# Reading a nanobody's interface with a DUF3173 protein

The target is a DUF3173 family protein from Streptococcaceae: MIILVDKNDLMQLTGYSKTQSQNLIRRAKEKLVLEGLDWYKNKAIGRVPILAVEEILGYPIRNDTIEDVEKVG

The starting binder is a 117-residue nanobody: QVQLQESGGGLVQAGGSLRLSCKASGITGGILRMTWYRQAPGKERELVALIIDDDFIITVDSVKGRFTISRDNVQNTVYLEMNNLKPEDTAVYYCNALERRTFENYWGQGTQVTVSS

Folding the sequences together gives this model.
């Protein structure tokens, strides 16, 4: 399952500030464009795969809700 | 070519302080993220602290309040100030840089920190 996050999702998941979360979204879009996903050049796109954010951060973002579902299944 | 050189490690008594440095050379597009990781014998490498741009800092809970990351963009150097060191901080500390334009990761060779009780 591909998890898409916007800045508000990141703030909720991580506790990072609005500005920090916007920075992460912007940098993730830049990386995705470099990888050939030209769709992310569109300024109106505010959601990115969480894995792209994790690549910018250099560590995984834990999501207890998703982790709980996987462990129960 | 890109190289990261860590320095500042060593042997220190518990409660003591060390300052690690990581100087990056050969990076022409700038550095997006600088990160310190550590790896103790028999353990997985773990995040210690990171800084993205100049002002987005993450420090893990186990070192929060004791370790401070900072960077010097003129010298392309990142620092880790380590205070109130504990034996469990003993590890090889690795510097990592994510290049701004290419999103390439670069790693240093590591510097040993040993905290004696």
């Amino acid at each position: 399952m591909i998890i898409l996050v916007d800045k508000n999702d990141l703030m909720q998941l991580t506790g990072y500030s609005k500005t920090q979360s916007q920075n992460l979204i912007r940098r993730a879009k830049e990386k995705l464009v470099l990888e050939g996903l030209d769709w992310y050049k569109n300024k109106a796109i505010g959601r990115v795969p969480i894995l792209a954010v994790e690549e910018i951060l250099g560590y995984p973002i834990r999501n207890d809700t998703i982790e709980d579902v996987e462990k129960v299944g | 070519q890109v190289q990261l050189q860590e320095s500042g490690g060593g042997l220190v008594q518990a409660g003591g302080s060390l300052r690690l440095s990581c100087k990056a050379s050969g990076i022409t597009g700038g550095i997006l993220r600088m990160t310190w990781y550590r790896q103790a014998p028999g353990k997985e490498r773990e995040l210690v602290a990171l800084i993205i741009d100049d002002d987005f800092i993450i420090t893990v809970d186990s070192v929060k309040g004791r370790f401070t990351i900072s960077r010097d963009n003129v010298q392309n150097t990142v620092y880790l100030e380590m205070n109130n060191l504990k034996p469990e901080d003993t590890a090889v500390y690795y510097c990592n840089a994510l290049e701004r334009r290419t999103f390439e990761n670069y790693w240093g060779q590591g510097t040993q920190v040993t905290v004696s009780s």

The site combines the target's helical residues Q20, N23, L24, R27, E30, K31, L34, E55, I56 and L57 with its loop residues Y16, G58 and Y59. Numbering is sequential along each chain, with no antibody scheme.

All structures and binding changes here are computed predictions, not laboratory measurements. Each step makes substitutions in the reference, the best binder so far, and is judged against it.

## CDR3 and CDR1 against the helices

Step 1. I need a binder at least as good as the reference. Does F to R at position 103 clear that bar?

Result: No, it is predicted to fall far short. In CDR3, F103 rests against target E30, K31, L34 and I56. Arginine trades a flat, nonpolar ring for a flexible, charged chain, probably a poor match for this patch. No reliable binding pose emerges, and F103 stays.

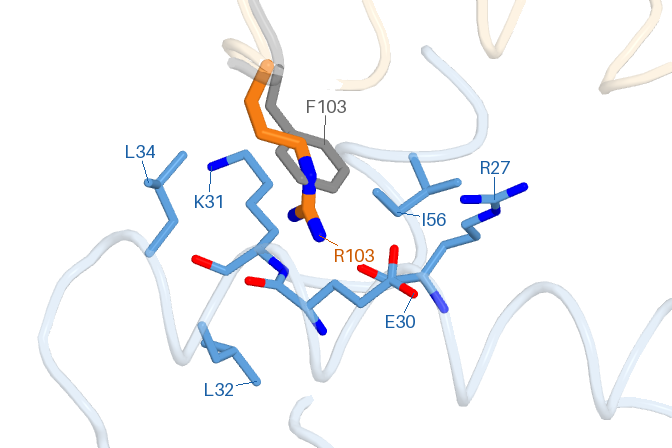
F to R at position 103 near target E30, K31, L34 and I56, with the old side chain gray, the new one orange and target residues blue. Throughout, dashed lines are the polar contacts of just the one model drawn; the text counts only contacts that most of the models share.

Step 2. Would I regret ordering L to F at position 32, F to G at position 56 and F to L at position 103?

Result: Probably; predicted binding gets much worse. In the reference, L32 touches target R27 and I56, while F56 covers target Y16, Q20 and L24. With F103 also replaced, three packing sites change together. The complex becomes uncertain, and no single substitution can be blamed.

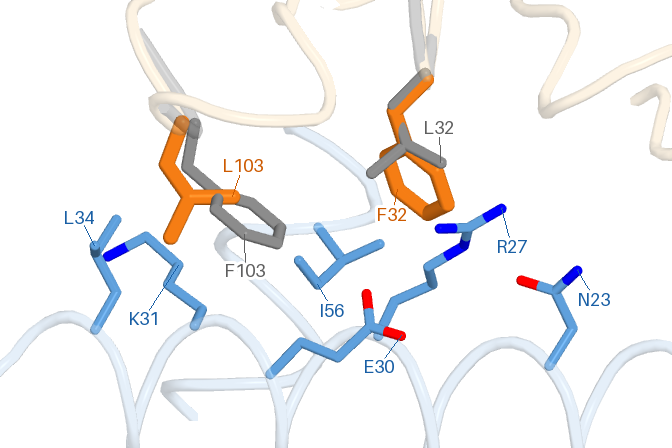
F to L at position 103 and L to F at position 32, near target R27, L34 and I56.

Step 3. Would L to A at position 32 make a stronger or a weaker candidate?

Result: Much weaker, the prediction suggests. The binder can no longer be placed with confidence. Alanine's lone methyl group is probably too short to replace leucine against target R27 and I56.

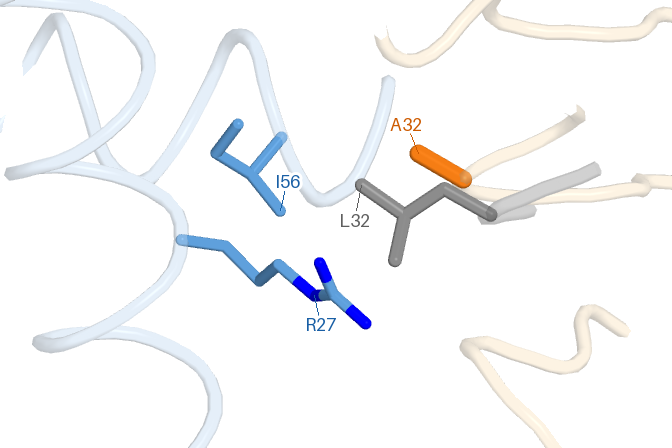
L to A at position 32, beside target R27 and I56.

Step 4. How would F to G at position 103 change engagement with the target?

Result: It greatly weakens modelled engagement, leaving no dependable pose. Glycine removes the ring without adding charge, which suggests that lost packing against target E30, K31, L34 and I56 matters in itself. It may also loosen CDR3.

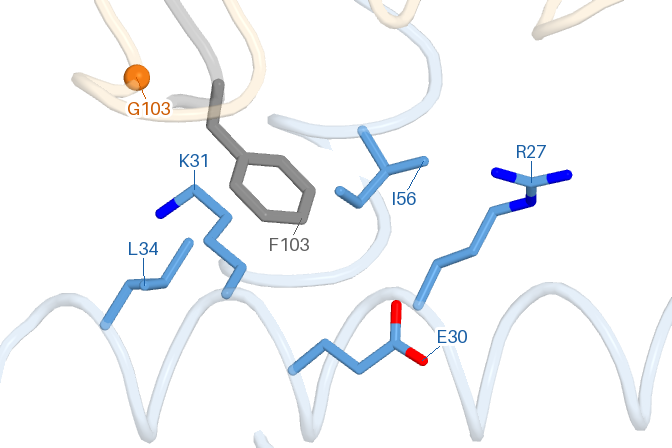
F to G at position 103, beside target E30, K31, L34 and I56.

Step 5. How would you rate D to E at position 53, R to N at position 100 and F to Y at position 103?

Result: Most likely neutral for predicted binding. In CDR2, E53 keeps D53's hydrogen bond to target N23 and salt bridge with target R27. Binder N100 hydrogen-bonds to R27, where R100 puts two positive charges close together. Binder Y103 retains the ring's packing, extends it to target R27, and hydrogen-bonds to target E30 and the R27 backbone.

These extra bonds bring no net gain, perhaps because polar groups must shed water to form them. The starting design remains the reference.

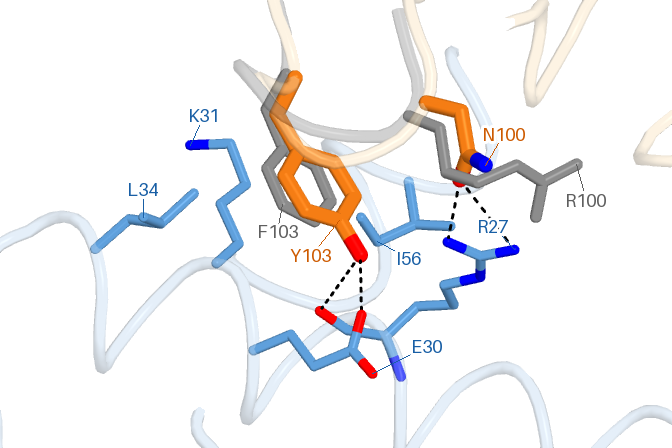
F to Y at position 103 and R to N at position 100, near target R27, E30 and K31.

Step 6. Does M to W at position 34 give a binder at least as good as the reference?

Result: Yes, and it is predicted to surpass it. Neither side chain at this CDR1 position contacts the target steadily, but neighbouring binder R33 gains packing against target I56. The bulky tryptophan may act indirectly by adjusting the loop. W34 is carried forward.

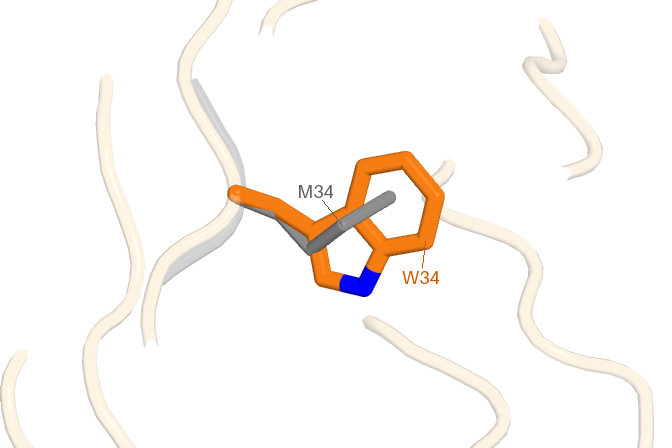
M to W at position 34, with no target residue close enough to show.

## CDR2 and CDR3 across the site

Step 7. Would I regret ordering F to S at position 56, I to T at position 58 and E to D at position 99?

Result: Probably; expected binding drops sharply, with no trustworthy pose. Binder F56 and I58 both lean on target Y16, so smaller, polar replacements may strip away too much packing here. Binder E99 has no lasting target contact to lose.

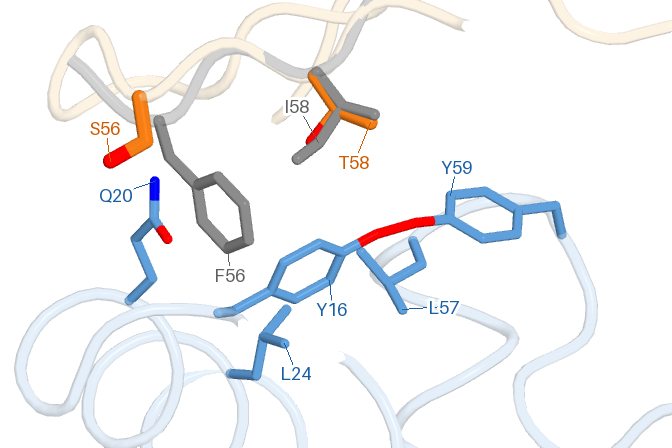
F to S at position 56 and I to T at position 58, near target Y16, Q20 and Y59.

Step 8. Does F to S at position 56 alone make a stronger or a weaker candidate?

Result: Far weaker, by prediction. This substitution is enough to leave the pose unresolved. In this reference, serine apparently cannot replace the ring's coverage of target Y16, Q20 and L24.

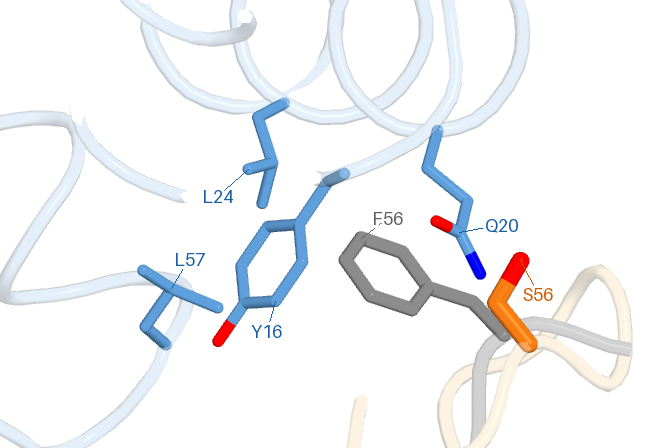
F to S at position 56, beside target Y16, Q20 and L24.

Step 9. How would D to H at position 55, L to N at position 98 and F to M at position 103 change engagement?

Result: They severely weaken predicted engagement, and no convincing complex forms. Binder D55 has no steady target contact, but L98 and F103 both pack against target I56. Polar asparagine and flexible methionine may cover it poorly, though their effects cannot be separated.

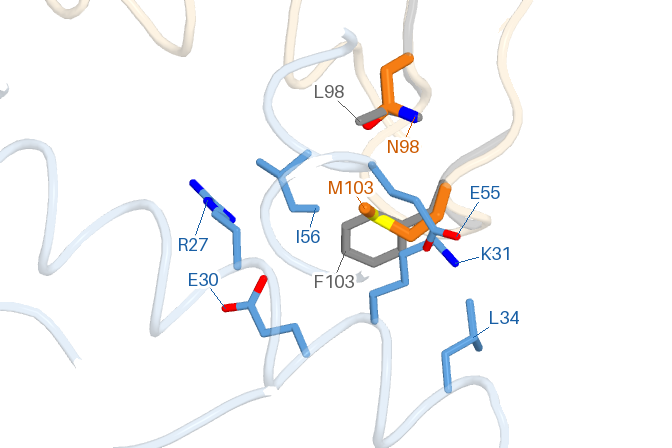
F to M at position 103 and L to N at position 98, near target L34 and I56.

Step 10. How does I to L at position 52 rate as a modification?

Result: Most likely harmful to predicted binding. In CDR2, I52 only grazes target N23, L24, I56 and L57, and leucine brushes just L24 and I56. The hydrogen bond to target N23 passes from binder D53 to D54, suggesting that different branching shifts the loop. The reference is unchanged.

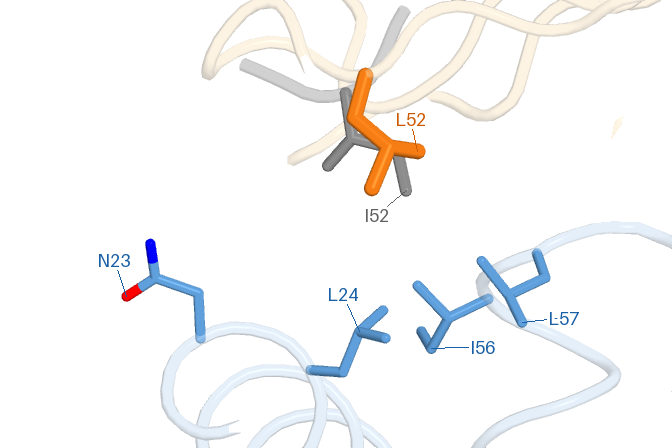
I to L at position 52, near target N23, L24, I56 and L57.

Step 11. Do I to L at position 52, F to S at position 56 and E to D at position 99 together at least match the reference?

Result: Yes, they are predicted to exceed it. Binder L52 now packs against target L57, while S56 touches target Y16 and Q20 and hydrogen-bonds to Q20. Binder D99, like E99, makes no steady contact. Elsewhere, the binder's I57 backbone bonds to target Y16, its L50 moves from target Y59 to L57, and its D54 replaces D53 in bonding to target N23.

L52 and S56 each hurt alone, so their value depends on context. Perhaps the smaller serine lets a shifted CDR2 settle closer, although D99 may contribute too. All three enter the reference.

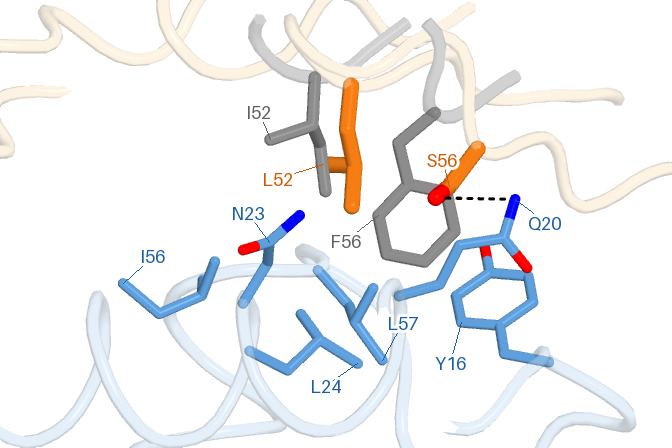
F to S at position 56 and I to L at position 52, near target Y16, Q20 and L57.

## The patch around target R27 and I56

Step 12. Is F to W at position 103 something I'd regret ordering?

Result: Probably; computed binding is much worse. Tryptophan still meets target K31, L34 and I56 but loses E30. The binder's I57 backbone bond to target Y16 also disappears, as does its I58 contact with target L57. The larger ring may tilt the binder.

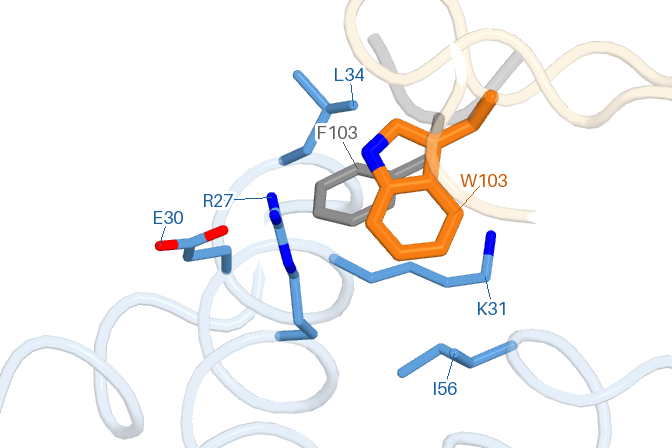
F to W at position 103, beside target E30, K31, L34 and I56.

Step 13. Would L to G at position 32 be a stronger or a weaker candidate?

Result: Much weaker, it seems from the prediction, with no settled pose. Binder L32 lies against target R27, and glycine has no side chain to offer. As with alanine, lost reach is a plausible cause.

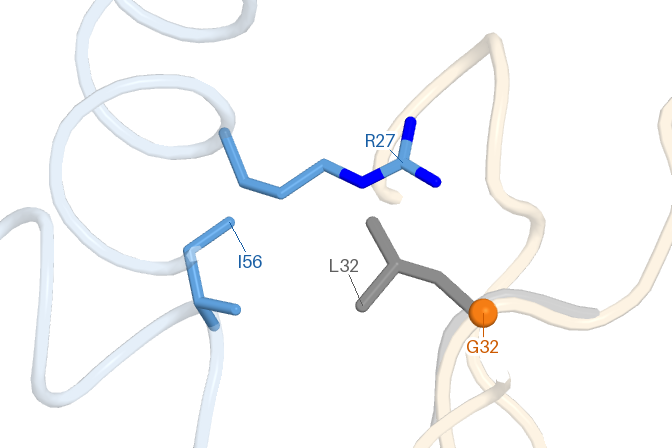
L to G at position 32, beside target R27 and I56.

## Target Y16 and the wider interface

Step 14. How would L to I at position 32, S to K at position 56 and I to E at position 58 alter engagement?

Result: They weaken modelled engagement drastically, leaving the binder's placement uncertain. Binder I58 sits against target Y16, L57 and Y59, an unpromising place for a charge. Lysine may crowd serine's spot by target Q20, and isoleucine may fit target R27 differently. Any of these could contribute.

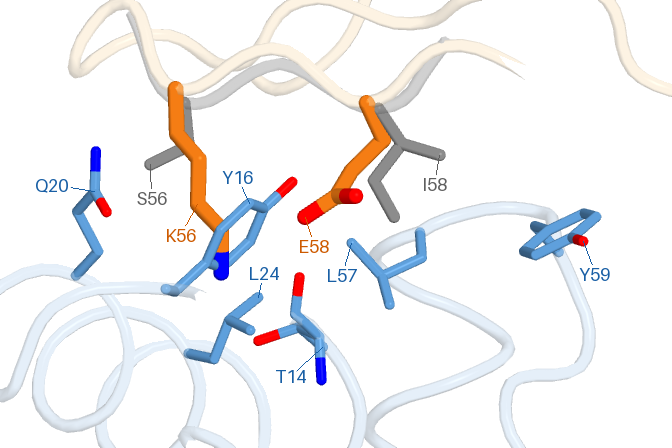
I to E at position 58 and S to K at position 56, near target Y16, Q20, L57 and Y59.

Step 15. How would you rate I to T at position 58?

Result: Most likely beneficial to predicted binding. Threonine keeps isoleucine's branched shape and its contact with target Y59, and trades packing against target Y16 and L57 for a hydrogen bond to Y16. Binder L50 regains target Y59, while binder L52 loosens from target L57 and the binder's I57 backbone bond to Y16 is lost. A small hydroxyl-bearing side chain seems to suit the tyrosine's polar edge. T58 is kept.

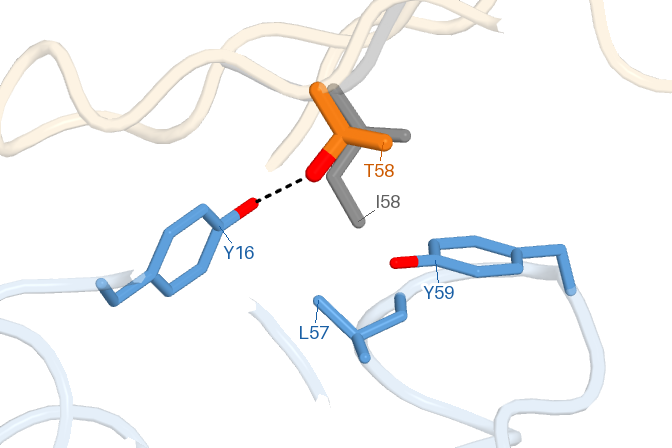
I to T at position 58, beside target Y16, L57 and Y59.

Step 16. Do L to I at position 52, S to F at position 56 and F to R at position 103 meet the reference's standard?

Result: No, predicted binding falls far below it, without a credible pose. Two substitutions restore starting residues, giving up S56's bond to target Q20. The third removes the ring from target E30, K31, L34 and I56. Step 1 makes arginine a likely culprit, but it is not isolated here.

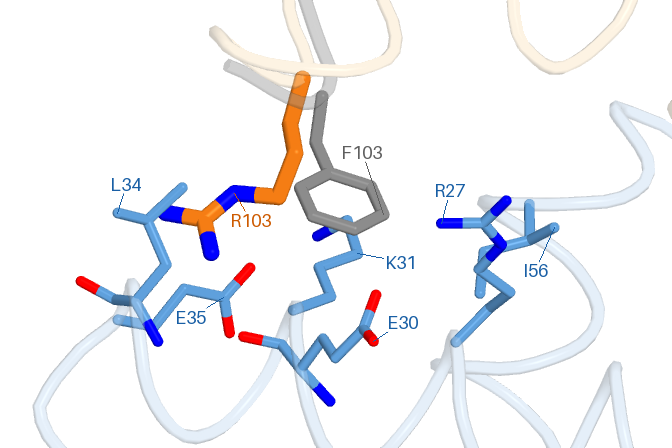
F to R at position 103, near target E30, K31, L34 and I56.

## What this target wants

The best design comes from step 15 and carries W34, L52, S56, T58 and D99: QVQLQESGGGLVQAGGSLRLSCKASGITGGILRWTWYRQAPGKERELVALILDDDSITTVDSVKGRFTISRDNVQNTVYLEMNNLKPEDTAVYYCNALDRRTFENYWGQGTQVTVSS

Its predicted binding is far better than the starting design's, with moderate confidence in the modelled interface.

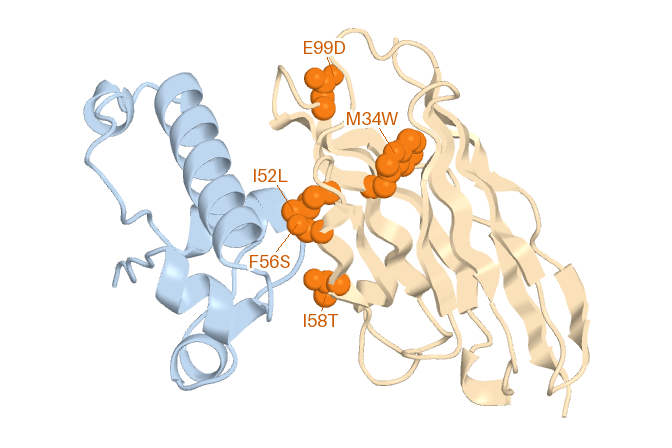
The final complex, with the target pale blue, the binder pale orange and side chains that differ from the start as orange spheres.

The predictions favor a single aromatic ring at binder position 103, against target E30, K31, L34 and I56, and leucine at position 32, against target R27. Phenylalanine is retained at 103, and tyrosine appears tolerated in one combination.

In CDR2, they favor small hydroxyl side chains, with S56 bonding to target Q20 and T58 to target Y16, but only in designs that also carry L52 and D99. Binder W34 seems to help indirectly.

Other contacts complete the modelled interface. Binder D53 pairs with target R27, D54 bonds to target N23, and R33 and Y37 bond to the target backbone. The binder's L47, L50 and L98 together cover target I56, L57 and Y59. None of these binder positions is varied alone.

The predictions argue against shrinking position 32, placing arginine, glycine or tryptophan at 103, or introducing L52 or S56 by itself. Charges at positions 56 and 58 also look unfavorable, though that evidence comes from one combined step.